Scientist: The target is a Halobacterial output domain-containing protein from unclassified Caldilineaceae.

Target sequence: MPVADGNRQAAARQVLAERLSVVPDSLEFVSEQAVQWSDTSLGCPEPDKAYATVIVPGYRITFQHDGSQYEVHTADETGEDATYPPVSCEGG

Starting minibinder: HYIYVTFVPDRDTLPFTMTTTDKNGRQLGVAPGTAFLEADGPDRVYRSNVRVEVRGRLREYDLIFTFRRGRIIEVEAKRRPHHQ

The two are predicted to dock like this:
Amino acid sequence: MPVADGNRQAAARQVLAERLSVVPDSLEFVSEQAVQWSDTSLGCPEPDKAYATVIVPGYRITFQHDGSQYEVHTADETGEDATYPPVSCEGG
Amino acid sequence: HYIYVTFVPDRDTLPFTMTTTDKNGRQLGVAPGTAFLEADGPDRVYRSNVRVEVRGRLREYDLIFTFRRGRIIEVEAKRRPHHQ
């Protein structure tokens, strides 16, 4: 069955493709899991950056590339005007 | 260390608590503060200065809180340069 929300997955794919310096179509979708993030880092905090402790509903989207899996973390909204844009980190 | 801010919204002031943690979520420092309204246009912007002890060293930050339509859209922490 195709992915139900193409816009969210497409935004996540683009973010990950940029991080890995690969073409988006080379990323194979694996899974999508609903998550309630505990703060505005969306589970991908970086040292010395600040985040607000507000609950952000969103998703953990997993892709596969070159034998490895990667996650992209999103809020419910993922377009250009999204309050919390998608982020990727290593196993957050 | 990682920086988290919890706040209680108000009209002209924004009381907050800044908490710093290690990568496992263990608290390294906590500092209360109050941010003051600096701009009220398309976005509401509050600014504060806060000092927090991290692993025995005092660190100072300028904090900027940006709200749009009542929702926090960004918290920025700018570390102040070391004073001679």

Every structure and binding effect here comes from computation, not measurement.

What does I3V/I72L do to the binder?

Colleague: I3 rests against target D48 and A50 and pairs its backbone with Y51, while I72 meets target A52, V54 and Y84. The variant is predicted to be harmful. It has no reliable placement on the target, and either swap could be responsible. The starting design remains the template, our best so far.

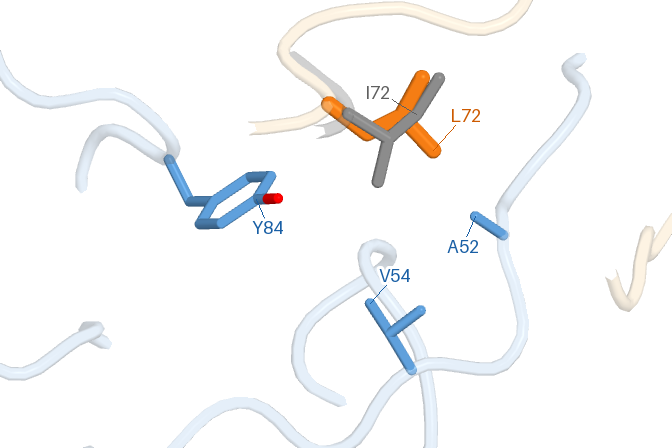
Binder swap I72L near target A52, V54 and Y84, with the old side chain gray, the new one orange and target residues blue. Each close-up shows one of several predicted models, with close polar atoms joined by dashes; only those that persist from model to model count as bonds in the text.

Scientist: What about Y2A/I72Y?

Colleague: Y2 lies along the target's P45, E46 and P47 loop, and I72 sits against target A52 and V54. We expect a weaker binder, with an uncertain docking position. Alanine may surrender the loop contact, or tyrosine may crowd a small hydrophobic patch.

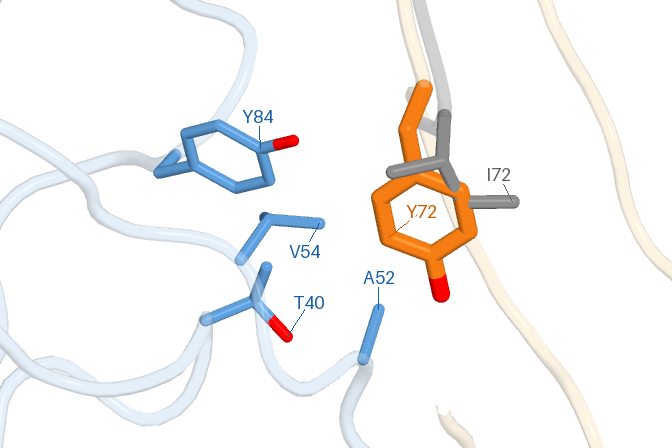
Binder swap I72Y with target T40, A52, V54 and Y84.

Scientist: And Y4N/Y61R?

Colleague: Y4, in the binder's first strand, touches target D39, Y51 and T53. Y61, in the fifth, makes no lasting contact. This pair is predicted to be harmful, and no dependable complex emerges. Asparagine probably cannot replace the ring's broad surface, though Y61R might also disturb the binder's fold.

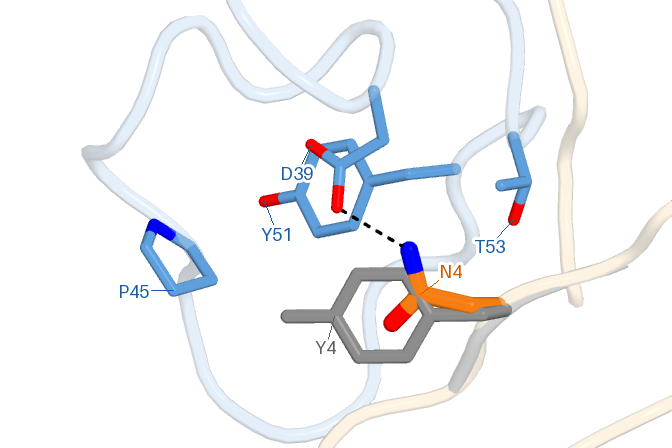
Binder swap Y4N with target D39, P45, Y51 and T53.

Scientist: How does T6A fare?

Colleague: T6, also in the first strand, hydrogen-bonds to target T53. The swap is predicted to be helpful, and it enters the template. Alanine only grazes T53, so that bond appears dispensable, perhaps because water serves the hydroxyl equally well. The contacts don't explain the gain itself.

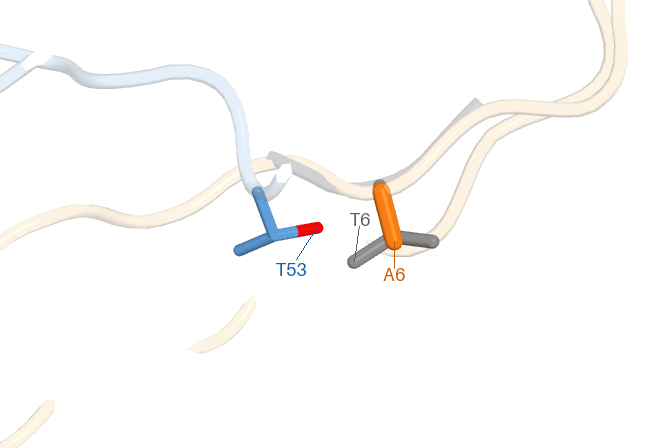
Binder swap T6A beside target T53.

Scientist: What happens with R59V/I64T?

Colleague: Both sit in the binder's fifth strand, without persistent target contacts. Changing them is predicted to be harmless but brings no gain, so the template stays. The new residues are also clear of the interface, which probably explains the tolerance.

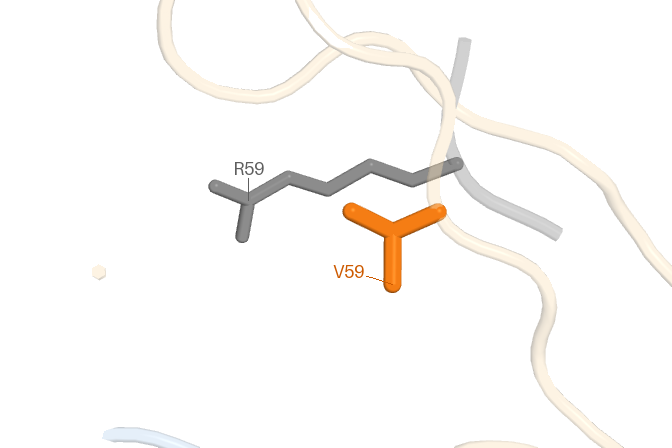
Binder swap R59V, with no target residue near enough to draw.

Scientist: What about I3V alone?

Colleague: I3 touches target D48 and A50 and shares backbone hydrogen bonds with Y51. The variant is expected to be a weaker binder. Valine keeps A50 and the backbone pairing but loses D48, suggesting that isoleucine's extra carbon gives useful reach in this template.

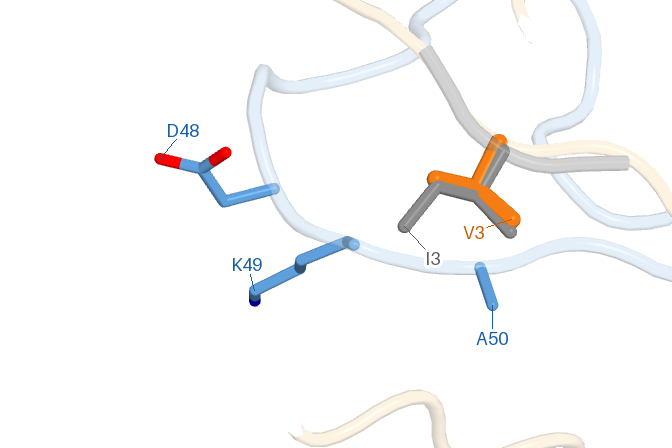
Binder swap I3V with target D48, K49 and A50.

Scientist: And A6P/V75I?

Colleague: A6 brushes target T53, while V75, in the sixth strand, covers target A50 and A52. Together the swaps are predicted to be harmful. P6 presses against T53 and I75 adds Y51, but binder I3 loses target D48 and binder I72 loses target V54. Proline lacks a backbone NH and fits strands poorly, so it may distort the pairing strand, though this variant cannot separate the swaps.

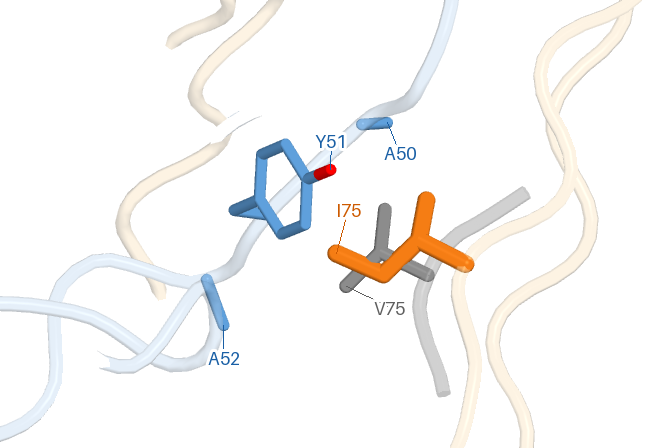
Binder swap V75I with target A50, Y51 and A52.

Scientist: What does Y2L do?

Colleague: Y2 spans target P45, E46 and P47. Leucine there is predicted to be harmless, and the template keeps tyrosine. L2 retains P45 and E46 while giving up P47, so a sizeable nonpolar side chain seems sufficient without an aromatic ring.

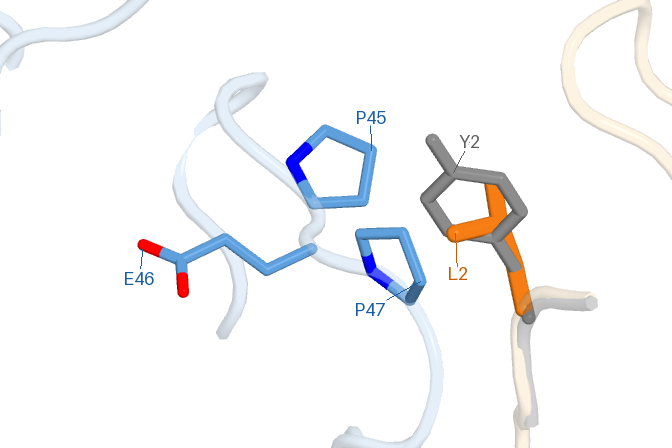
Binder swap Y2L with target P45, E46 and P47.

Scientist: How about Y4E/V5I?

Colleague: Y4 lies against target D39, Y51 and T53, and V5 pairs through its backbone with the latter two. We expect a much weaker binder. Its placement is too uncertain to read contacts from. Glutamate removes the ring and could repel D39, but V5I may contribute too.

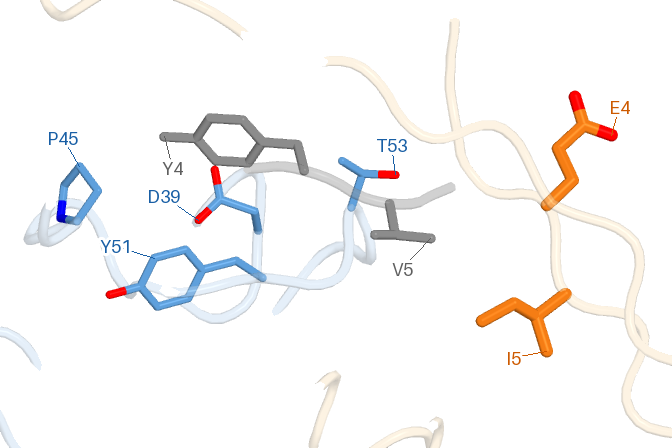
Binder swaps Y4E/V5I laid onto the template's pose, with target D39, P45, Y51 and T53.

Scientist: And A77I?

Colleague: A77, in the sixth strand, just reaches target A50. The predicted effect is neutral, so the swap is not kept. Isoleucine settles against target K49 and A50, but extra contact at this edge apparently adds little.

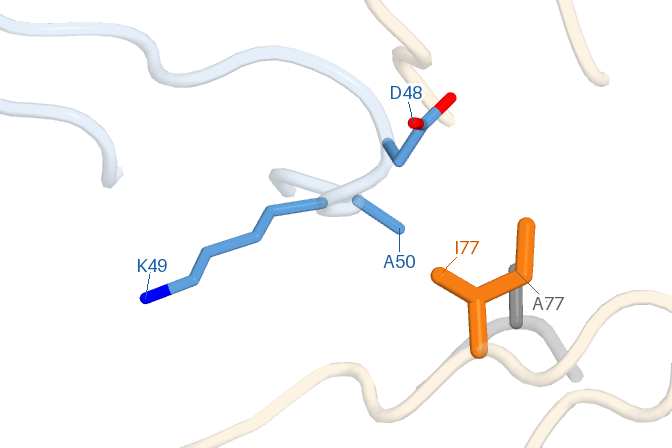
Binder swap A77I with target D48, K49 and A50.

Scientist: What comes of P15T/I73L?

Colleague: P15, in the second strand, has no regular target contact, and I73, in the sixth, leans on target T83. This variant is expected to be a much stronger binder, and both swaps join T6A in the template. L73 still meets T83 and T15 stays off the interface, so the contacts don't explain it. Threonine may suit the strand better than proline, or leucine may fit T83 better.

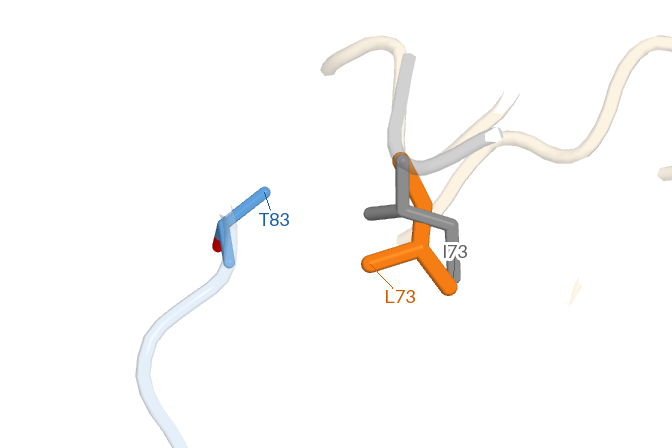
Binder swap I73L beside target T83.

Scientist: What about H1N/I3V on that template?

Colleague: H1, at the binder's tip, makes a backbone hydrogen bond with target D48. I3 touches target D48, A50 and Y51. The pair is predicted to be harmless, leaving the template unchanged. N1 keeps the backbone bond. V3 again loses D48 but holds A50 and now pairs with K49 as well as Y51. That may compensate, so valine's cost seems to depend on the surrounding sequence.

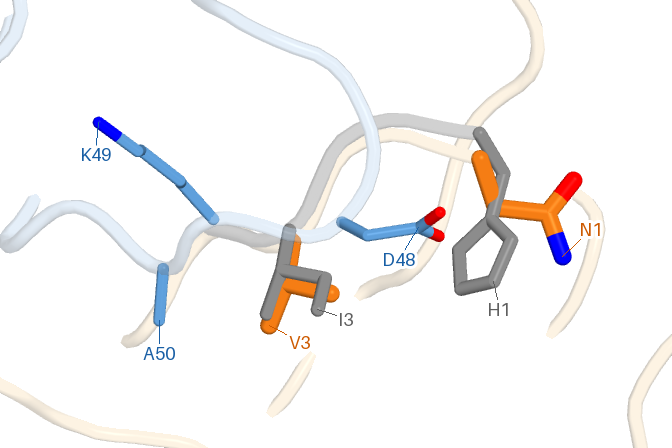
Binder swaps H1N/I3V with target D48, K49 and A50.

Scientist: And F7W/R71K?

Colleague: In this template, F7 in the first strand rests on target V54, and R71 in the sixth skims target T83. The combination is predicted to be very harmful. W7 reaches both A52 and V54, while K71 faintly touches Y84. Tryptophan may be too bulky despite its added contact, but the loss of arginine could also matter.

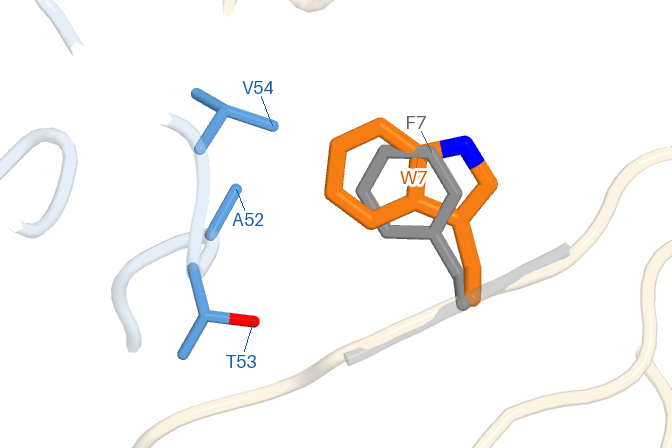
Binder swap F7W with target A52, T53 and V54.

Scientist: How does I3T/F7R turn out?

Colleague: I3 lies against target D48 and A50 while pairing with Y51, and F7 covers target V54. A far weaker binder is expected, with no trustworthy bound arrangement. Both swaps put polar groups where nonpolar side chains meet the target, plausibly spoiling the packing, though their shares are unknown.

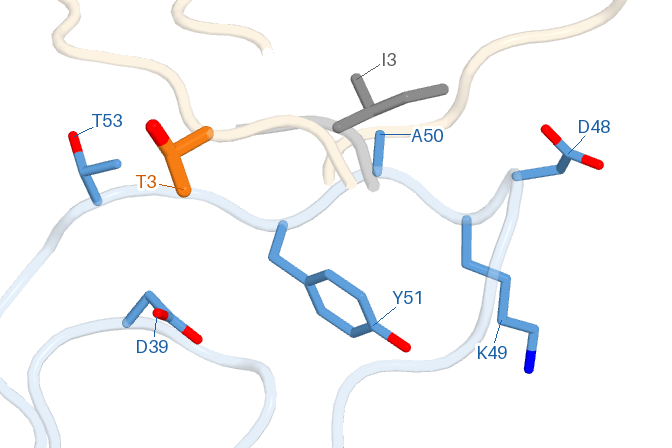
Binder swap I3T laid onto the template's pose, with target D39, D48, K49, A50, Y51 and T53.

Scientist: What about T20I/V75I?

Colleague: T20, in the second strand, makes no sustained target contact, and V75 now touches just target A52. These swaps are predicted to be helpful, and both enter the template. I75 covers A50 as well as A52, while I20 stays off the interface. The longer side chain may fill space over those small alanines, or I20 may steady the binder's sheet. V75I also appears in the unfavorable A6P variant, which casts suspicion on the proline, although the templates differ.

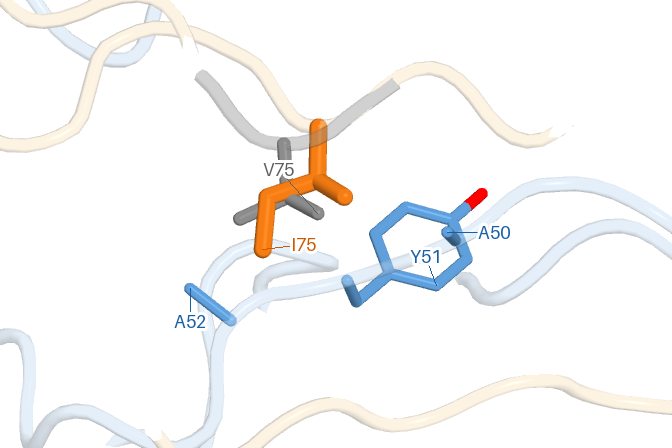
Binder swap V75I with target A50, Y51 and A52.

Scientist: And H1R/L73V?

Colleague: H1 bonds through its backbone to target D48, and L73 sits against target T83. This variant is predicted to be harmless, with no advantage over the template. R1 and V73 preserve those contacts, though binder Y4 loses target T53. A backbone bond probably explains why position 1 accepts varied side chains. The tolerance of valine also hints that P15T matters more than I73L in the earlier gain.

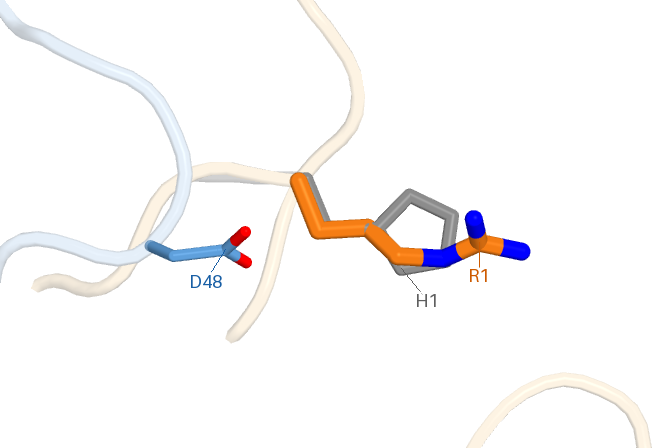
Binder swap H1R beside target D48.

Scientist: Which design is best overall?

Colleague: The template carrying T6A/P15T/T20I/I73L/V75I. It is expected to be a much stronger binder than the start, and its interface is modelled with confidence.

Final sequence: HYIYVAFVPDRDTLTFTMTITDKNGRQLGVAPGTAFLEADGPDRVYRSNVRVEVRGRLREYDLIFTFRRGRILEIEAKRRPHHQ

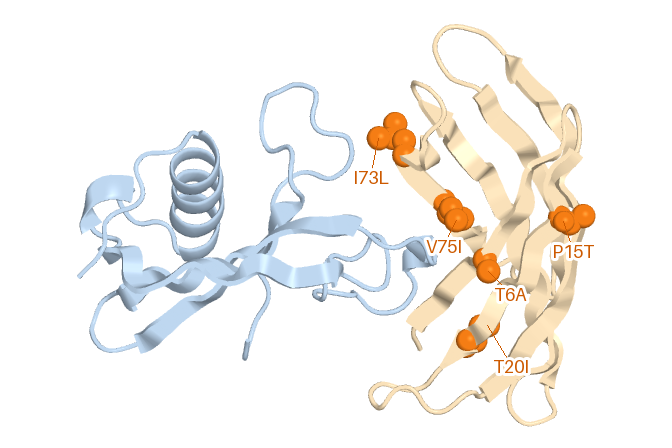
The final complex, with the target pale blue, the binder pale orange and side chains that differ from the start as orange spheres.

Scientist: So what does this target want from a binder?

Colleague: The predictions favor a strand that pairs with the target's backbone, with binder positions 1, 3 and 5 bonding to target D48, Y51 and T53. Around it, they favor a sizeable nonpolar residue at binder position 2 for the target's P45 loop, isoleucine at 3 against A50, tyrosine at 4 across D39, Y51 and T53, alanine at 6, and phenylalanine at 7 on V54.

In the binder's sixth strand, they favor aliphatic side chains: I72 against target A52 and V54, I75 over target A50 and A52, and leucine or valine at 73 beside target T83. Away from the interface, binder T15 and I20 accompany predicted gains and may support the fold.

The predictions discourage proline in the pairing strand, alanine at 2, polar replacements at 3, 4 and 7, tryptophan at 7, and leucine or tyrosine at 72. All of those warnings come from paired swaps, so each is tentative. Added contact alone is no guarantee of stronger predicted binding.